# Redesigning a nanobody against a PqqD family protein

The target was a PqqD family protein from Sulfolobaceae.

Target sequence: MELKKRIKLKEEKFGVVVFDTETEKVFVTNNIGKEIIEKLKEGKNLNQIVDELVKEYEEDSEQIRKDVNEFIEQLKKMDLVKE

Starting nanobody, numbered sequentially along its chain: QVQLVESGGGLVQPGGSLRLSCAASGSDFDISFRGWYRQAPGKQRELVAHIDVDGSTFYADSVKGRFTISRDNAKNTVYLQMNSLKPEDTAVYYCNEFSLDDDDDKPFREVGKMSWGQGTQVTVSS

Modelled complex:
Amino acid sequence: MELKKRIKLKEEKFGVVVFDTETEKVFVTNNIGKEIIEKLKEGKNLNQIVDELVKEYEEDSEQIRKDVNEFIEQLKKMDLVKE
Amino acid sequence: QVQLVESGGGLVQPGGSLRLSCAASGSDFDISFRGWYRQAPGKQRELVAHIDVDGSTFYADSVKGRFTISRDNAKNTVYLQMNSLKPEDTAVYYCNEFSLDDDDDKPFREVGKMSWGQGTQVTVSS
């Protein structure tokens, strides 16, 4: 799964600005969402993303897995990713 | 409701300079972000530069080192200084503004309101 090519990302202090060049819609992430996006761009799978976030934030792995899944589902809902 | 007015575009030779201005009214400067985008004929609009509320800046790779974004909070105005202009910089330049809502701590959200100006033409030609 990867971001669609039309999607442009700009890093900011608060997170990432996500610009859809086709619909001209703008989305934003916080710094947690920024990390998830960075790991997706590196080709990491769900388990790798969850494992790294668990180490960083000392949270329960099941809750982090749920949060990552929900983030990815929001990307799919807004048509920002391809299979 | 934010109203944005761009100015400063024009015709310039390669290597020349222009300074664009974007005056805003009705903006909440404390939580608003300002950016410059451009659109060449037949192409998609692309981000050129962004400036956040604390003055941090961000530039597209194609303009780094040549363009400088800045803001004057007293005048509620954002500027784009464009140096060493190239023919590929030819486009209509739009400024925009958006504000983060109270939900700015969410991992992902659609921005509730994005405001655009009418655009100013920049043409770089011999």
């Amino acid at each position: 799964m990867e971001l669609k090519k039309r999607i442009k990302l700009k890093e900011e202090k608060f997170g990432v600005v996500v610009f859809d060049t086709e619909t001209e819609k703008v989305f934003v992430t916080n710094n947690i969402g920024k990390e998830i996006i960075e790991k997706l761009k590196e080709g990491k799978n769900l388990n790798q993303i969850v494992d790294e976030l668990v180490k960083e934030y000392e949270e329960d792995s099941e809750q982090i897995r749920k949060d990552v899944n929900e983030f990815i589902e929001q990307l799919k809902k807004m048509d920002l990713v391809k299979e | 409701q934010v109203q944005l007015v761009e100015s400063g575009g024009g015709l310039v030779q390669p290597g020349g300079s222009l300074r664009l201005s974007c005056a805003a009214s009705g903006s909440d400067f404390d939580i608003s972000f300002r950016g410059w985008y451009r659109q060449a004929p037949g192409k998609q609009r692309e981000l050129v530069a962004h400036i956040d509320v604390d003055g941090s800046t961000f530039y597209a790779d194609s303009v780094k080192g040549r363009f400088t974004i800045s803001r004057d909070n007293a005048k509620n105005t954002v500027y784009l200084q464009m140096n060493s202009l190239k023919p590929e910089d030819t486009a209509v330049y739009y400024c925009n503004e958006f504000s983060l809502d109270d939900d700015d701590d969410k991992p992902f959200r659609e921005v509730g309101k994005m405001s655009w100006g009418q655009g100013t033409q920049v043409t770089v030609s011999s």

All structures and changes in binding described here were predicted by computation rather than measured.

## Design 1: D104E/R109Y/V111A

With D104E/R109Y/V111A in CDR3, the modelled interface deteriorated, leaving the starting nanobody as the incumbent, or best design so far. Binder Arg109 and Val111 had formed backbone hydrogen bonds with target Val28 and Val26, respectively, and packed against that strand, while binder Asp104 only grazed target Asn30. The variant could not be placed reliably, and no single substitution could be blamed.

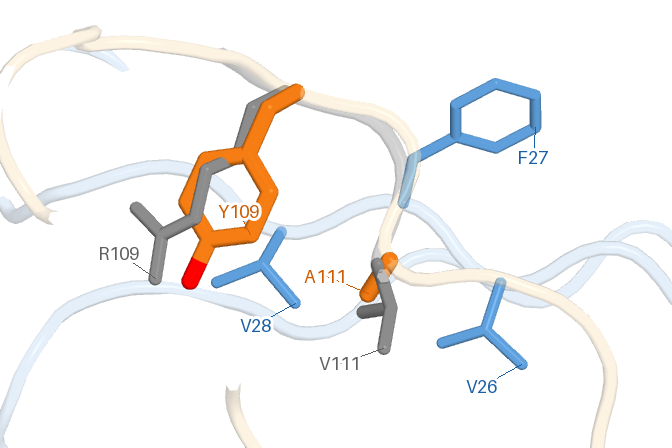
R109Y and V111A beside target Val26, Phe27 and Val28, with old side chains in gray, new ones in orange and target residues in blue. Each close-up shows one of several predicted models, with close polar atoms joined by dashes; only those that persist from model to model count as bonds in the text.

## Design 2: V111I

V111I alone made the modelled interface deteriorate. Binder Val111 had rested against target Val26, Phe27 and Val28, whereas the isoleucine variant had no dependable binding position. Isoleucine is just one carbon larger, so there may have been little spare room where the backbones paired.

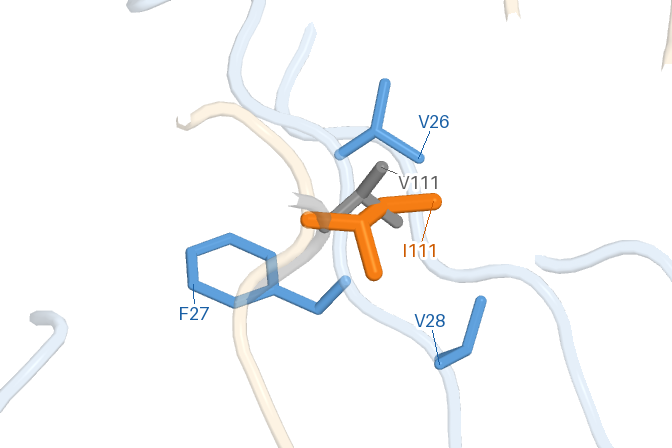
V111I next to target Val26, Phe27 and Val28.

## Design 3: S56N

The CDR2 substitution S56N left the modelled interface essentially unchanged and was not kept. Binder Ser56 had made no lasting contact, and asparagine merely brushed target Lys13, as might be expected of a polar swap at the rim.

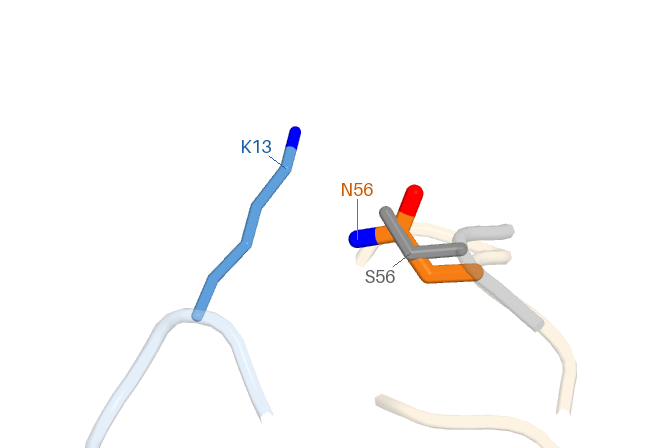
S56N near target Lys13.

## Design 4: F33Y/P107M/M114Q

The modelled interface improved greatly with F33Y/P107M/M114Q, which became the incumbent. In CDR1, Phe33 had leaned on target Phe14. Tyrosine kept an aromatic ring, now against target Val17, and added a hydroxyl suited to its new hydrogen bond with target Glu12.

In CDR3, Met107 retained proline's backbone bond to target Asn30 and its contact with Phe71, while the longer chain also packed against target Asn30, Ile32 and Asp67. Binder Gln114 exchanged methionine's contact with target Val26 for a hydrogen bond to the backbone of target Glu24.

The nanobody also shifted. Its framework Leu47 settled against target Phe19 and Thr21, pairing backbones with the latter, while some packing was lost, including binder Tyr37 on target Phe19. The gain could not be assigned to any one substitution.

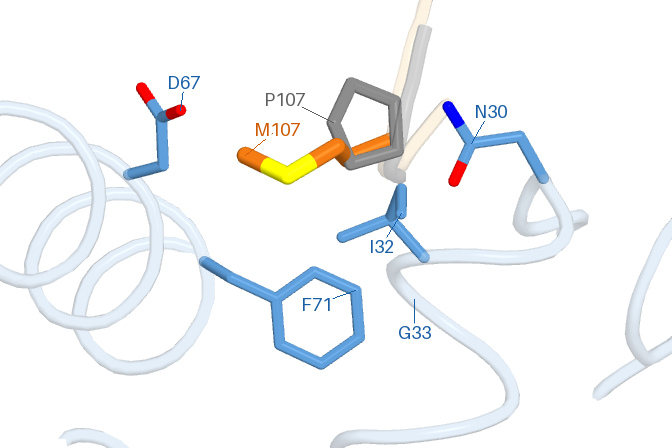
P107M among target Asn30, Ile32, Gly33, Asp67 and Phe71.

## Design 5: Y33F/D52R/D54L

Y33F/D52R/D54L caused the modelled interface to deteriorate sharply, and no trustworthy arrangement emerged. The substitutions removed the binder hydroxyl serving target Glu12 and both CDR2 aspartates that had formed salt bridges with target Lys10. Arginine may also have been repelled by that lysine, though these effects could not be separated.

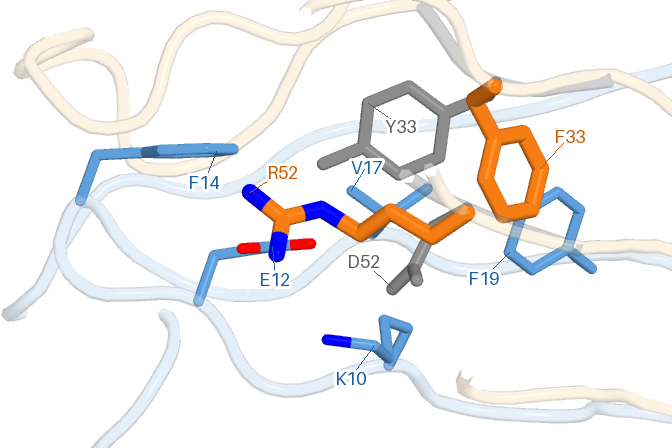
Y33F and D52R, overlaid on the incumbent's pose, with target Lys10, Glu12, Phe14, Val17 and Phe19.

## Design 6: M107L

After M107L, the modelled interface deteriorated. Binder Leu107 still reached target Ile32, Asp67 and Phe71, but lost methionine's packing and backbone hydrogen bond with target Asn30. Both side chains are hydrophobic, so leucine's branched shape may have held the loop less favorably.

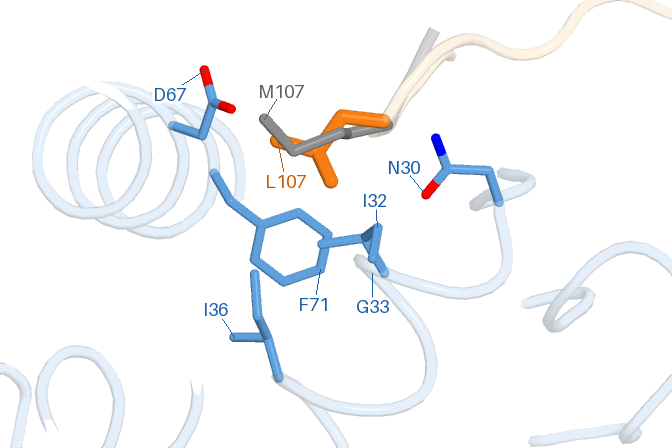
M107L with target Asn30, Ile32, Gly33, Ile36, Asp67 and Phe71.

## Design 7: Y33D

Y33D brought a large deterioration in the modelled interface and left the nanobody's position uncertain. Binder Tyr33 had packed against target Val17 and hydrogen-bonded to Glu12. Aspartate probably cost that packing while putting a negative charge near the target's glutamate.

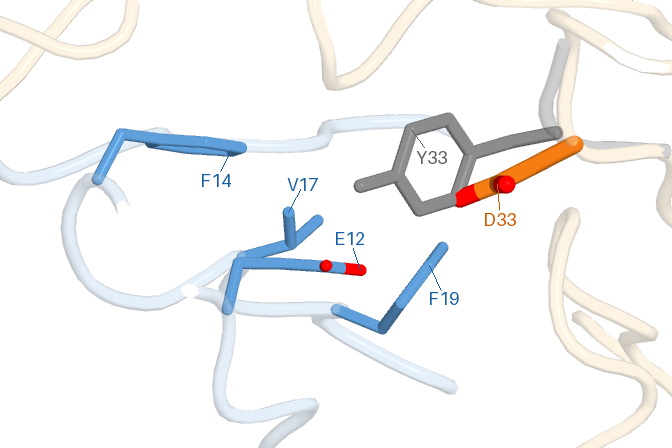
Y33D, superimposed on the incumbent's pose, beside target Glu12, Phe14, Val17 and Phe19.

## Design 8: Y59E/F98M/E110D

The modelled interface deteriorated badly with Y59E/F98M/E110D. In CDR3, Phe98 had touched target Phe19 and Val26, whereas methionine touched Val26 and Val28. Binder Glu110 had lain against target Lys25 and Phe27, which the shorter aspartate no longer reached, and binder position 59 lost its faint contact with target Lys8.

The nanobody moved, recovering some contacts of the starting design but losing those of its Leu47 with target Phe19 and Thr21. Weaker support around target Phe19 may have contributed.

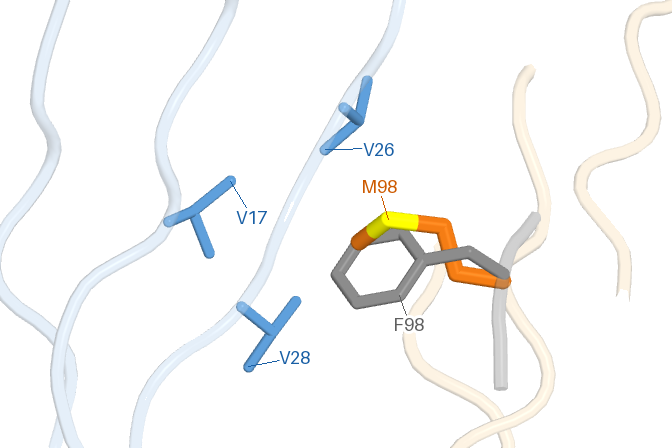
F98M with target Val17, Val26 and Val28, the old binder laid onto the new pose.

## Design 9: D54E/M107A/Q114M

D54E/M107A/Q114M made no appreciable difference to the modelled interface, so the incumbent stayed. Binder Glu54 lost aspartate's salt bridge to target Lys10, and binder Met114 traded the bond to target Glu24 for packing on Val26. Binder Ala107 covered less surface than methionine but preserved the backbone bond to target Asn30 and the contact with Phe71. Framework Glu46 gained a contact with target Glu22.

Unless gains masked losses, Met107 and Gln114 were dispensable, which pointed indirectly to the binder's Tyr33 as an important part of design 4.

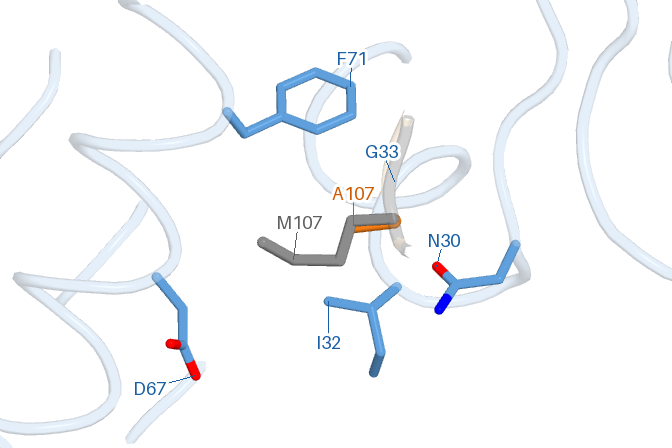
M107A beside target Asn30, Ile32, Gly33, Asp67 and Phe71.

## Design 10: Y59Q

The modelled interface held about level with Y59Q, which was not carried forward. Tyr59 in CDR2 had only skimmed target Lys8, and glutamine made no persistent contact. The ring apparently contributed little.

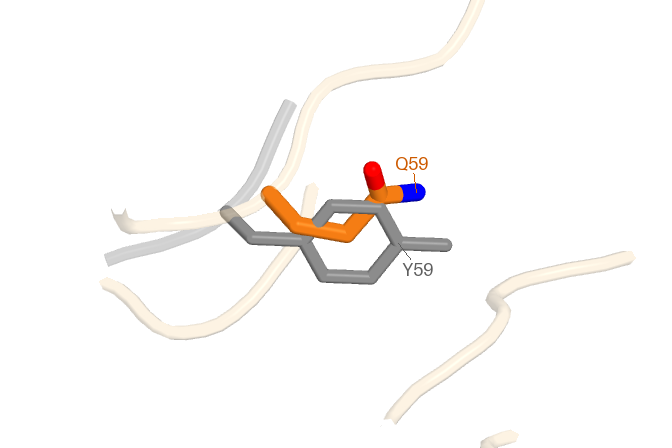
Y59Q, with no target residue close enough to be drawn.

## Design 11: F58Y/K106P/M107P

Under F58Y/K106P/M107P, the modelled interface deteriorated. Binder Tyr58 kept phenylalanine's contact with target Lys8 but lost Phe19. Binder Lys106 had made a backbone hydrogen bond to target Asn30, whereas proline, which is rigid and lacks a backbone NH, only grazed target Thr29 and Asn30. Binder Pro107 kept its own bond to Asn30 but packed solely against target Phe71. Any of these losses could have mattered.

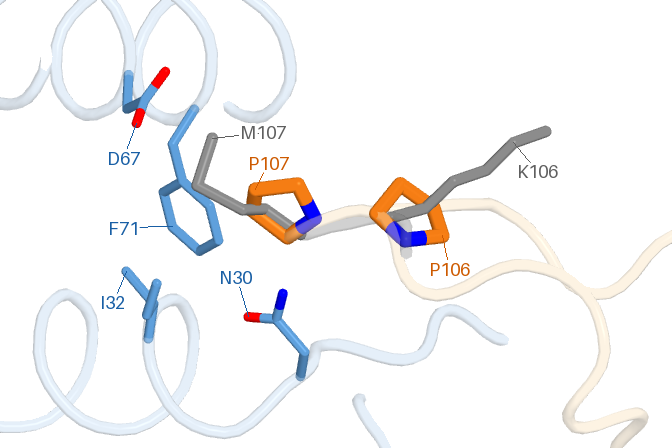
M107P and K106P near target Asn30, Ile32, Asp67 and Phe71.

## Design 12: Y33R/S56T/F98M

Y33R/S56T/F98M led to a steep deterioration of the modelled interface, with no reliable placement. Binder Tyr33 had engaged target Glu12 and Val17, and binder Phe98 had covered target Phe19 and Val26. Replacing both rings with flexible chains seemed a likelier cause than altering binder Ser56, which had scarcely reached target Lys10.

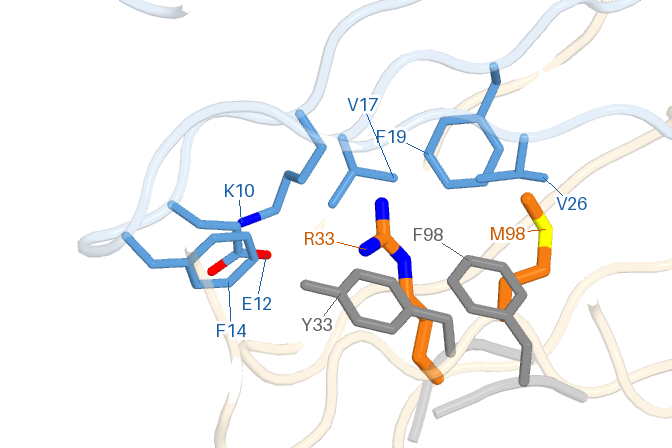
F98M and Y33R, overlaid on the incumbent's pose, with target Lys10, Glu12, Phe14, Val17, Phe19 and Val26.

## Design 13: D105N/K106T/R109I

With D105N/K106T/R109I, the modelled interface deteriorated greatly. Binder position 105 lost a light touch on target Asn30, and position 106 lost its backbone bond to the same residue. Binder Ile109 still paired backbones with target Val28 but lacked arginine's packing there.

The nanobody also shifted. Its Tyr33 left target Glu12 and Val17 for Phe14, and its Leu47 lost the bond to target Thr21, suggesting that changes in this loop could unsettle distant contacts.

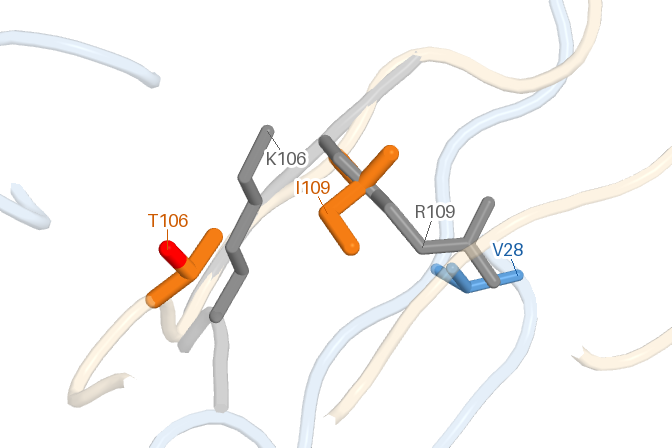
R109I and K106T with target Val28.

## Design 14: F58A/M107S/R109F

The modelled interface deteriorated severely after F58A/M107S/R109F, and no clear binding geometry emerged. In the incumbent, Phe58 had covered target Lys8 and Phe19, Met107 had reached the target's helices, and Arg109 had lain along target Val28. Shrinking the first two probably removed useful packing, while a rigid ring may have been a poor replacement for arginine's flexible chain.

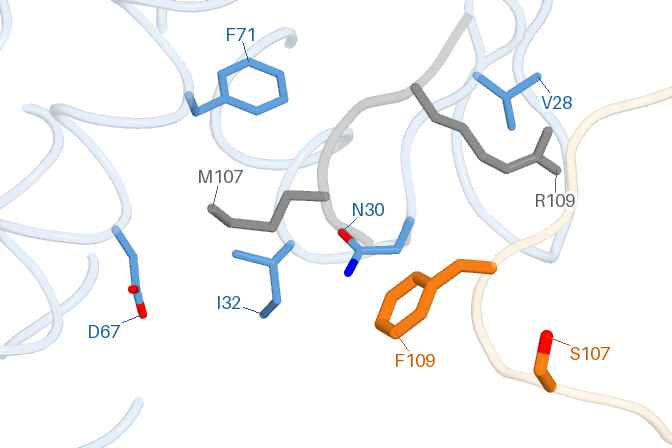
R109F and M107S, superimposed on the incumbent's pose, with target Val28, Asn30, Ile32, Asp67 and Phe71.

## Design 15: F108T

F108T was enough by itself to make the modelled interface deteriorate sharply. Phe108 in CDR3 had nestled among target Phe27, Phe71, Gln74, Leu75, Met78 and Leu80, a largely hydrophobic pocket between strand and helix. Threonine gained a hydrogen bond to the backbone of target Val28 but lost Phe27, Leu75 and Leu80. The new bond apparently could not make up for an underfilled pocket.

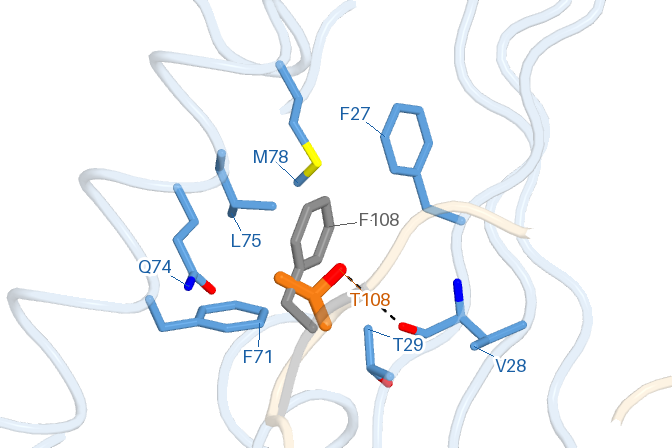
F108T among target Phe27, Val28, Thr29, Phe71, Gln74, Leu75 and Met78.

## Design 16: L100T

L100T produced a large deterioration in the modelled interface. Leu100 in CDR3 had spanned target Phe14 and Val28, but threonine touched only Phe14. Elsewhere, the binder lost Leu47's bond to target Thr21, Phe58's packing on target Phe19 and Asp61's salt bridge with target Lys8. A hydroxyl was probably ill suited to the nonpolar patch that leucine had covered.

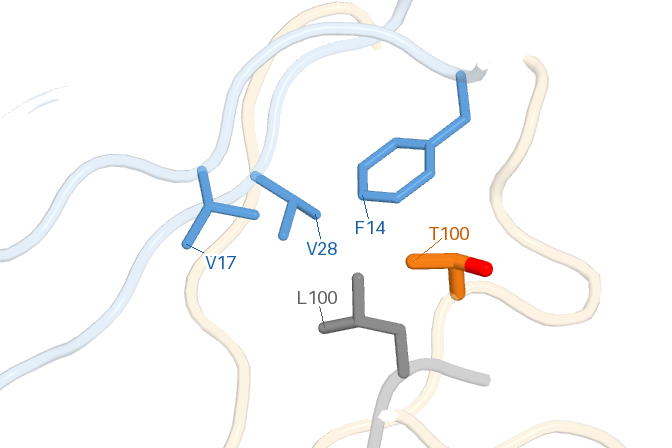
L100T beside target Phe14, Val17 and Val28.

## Design 17: D52N

With D52N, the modelled interface improved, making this design the incumbent. Asp52 in CDR2 had formed a salt bridge with target Lys10 but also sat near the negatively charged target Glu12. Asparagine, similar in size but neutral, packed against Lys10 instead. Relief from repulsion seemed to outweigh both the lost salt bridge and a new like-charge approach of binder Lys64 to target Lys8.

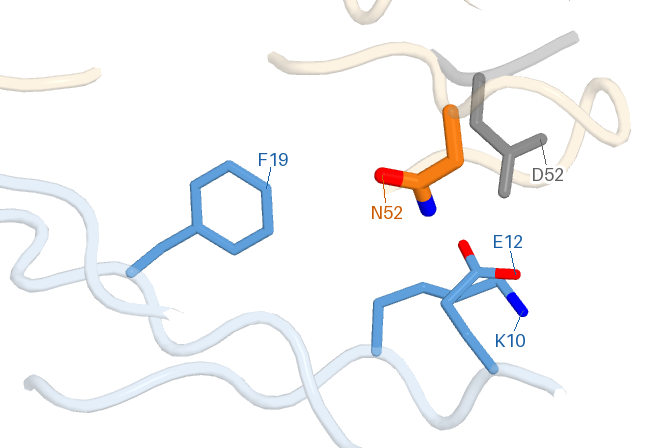
D52N near target Lys10, Glu12 and Phe19.

## Design 18: N52S/F98V/R109S

N52S/F98V/R109S made the modelled interface deteriorate heavily, and the variant could not be positioned with confidence. Binder Asn52 had contacted target Lys10, binder Phe98 had covered target Val17, Phe19 and Val26, and binder Arg109 had paired backbones with target Val28. Every replacement was smaller, so lost surface coverage was a plausible shared cause.

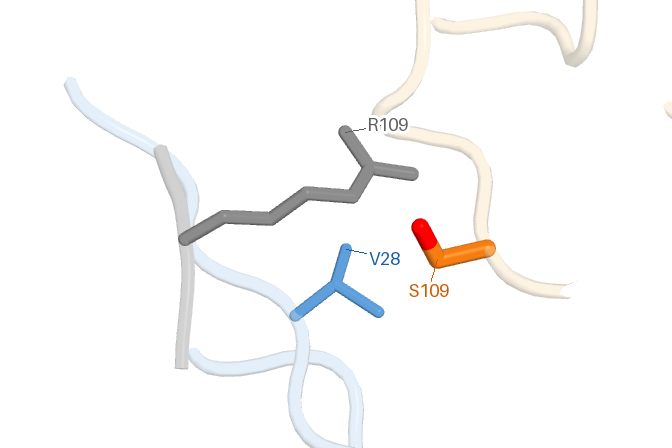
R109S, overlaid on the incumbent's pose, next to target Val28.

## Design 19: L100V/D102L/K106S

The modelled interface improved with L100V/D102L/K106S, and all three substitutions were kept. Binder Val100 preserved leucine's contacts with target Phe14 and Val28. Because valine resembles threonine in shape, this hinted that polarity had been the problem in design 16.

Binder Asp102 had lacked a stable partner, whereas leucine packed against target Phe14. Binder Ser106 maintained the backbone bond to target Asn30. Elsewhere, binder Val111 regained target Val28, and binder Glu110 lost target Lys25. Extra hydrophobic cover for Phe14 was a reasonable explanation, although D102L was never tried alone.

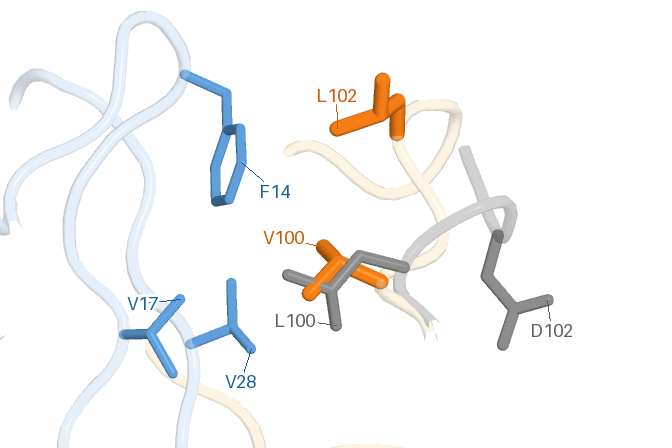
L100V and D102L beside target Phe14, Val17 and Val28.

## The final design

Design 19 was the best overall. It carried F33Y/D52N/L100V/D102L/K106S/P107M/M114Q, and its modelled interface was confidently predicted and greatly improved over the start.

Final sequence: QVQLVESGGGLVQPGGSLRLSCAASGSDFDISYRGWYRQAPGKQRELVAHINVDGSTFYADSVKGRFTISRDNAKNTVYLQMNSLKPEDTAVYYCNEFSVDLDDDSMFREVGKQSWGQGTQVTVSS

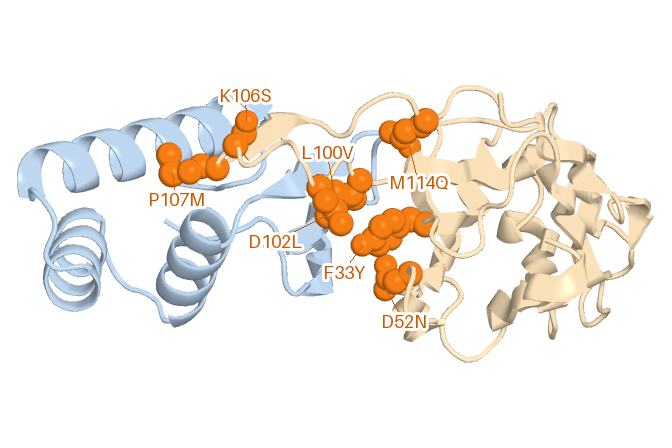
The whole final complex, with the target in pale blue, the binder in pale orange and side chains that differ from the start as orange spheres.

## What this target wants from a binder

The predictions favored a CDR3 whose backbone paired with target Val26, Val28 and Asn30, anchored by the large ring of binder Phe108 in the pocket around target Phe27, Phe71 and Leu75. Along that stretch of the binder, they preferred valine at 111, and every design that replaced Arg109 or Glu110 fared worse, though neither was changed alone. Binder position 107 accepted methionine and, alongside other substitutions, alanine.

Across the target's strands, the favored binders offered nonpolar cover: Phe58 and Phe98 around target Phe19, framework Leu47 against target Phe19 and Thr21, and aliphatic side chains at 100 and 102 against target Phe14. Near target Glu12, the predictions favored a hydrogen-bonding tyrosine at binder position 33 and a neutral asparagine at 52. Binder positions 56 and 59 tolerated neutral polar substitutions.

The features to avoid in the binder, according to these predictions, were negative charge near target Glu12, small polar side chains at 100 or 108, and even the seemingly mild substitutions to leucine at 107 or isoleucine at 111.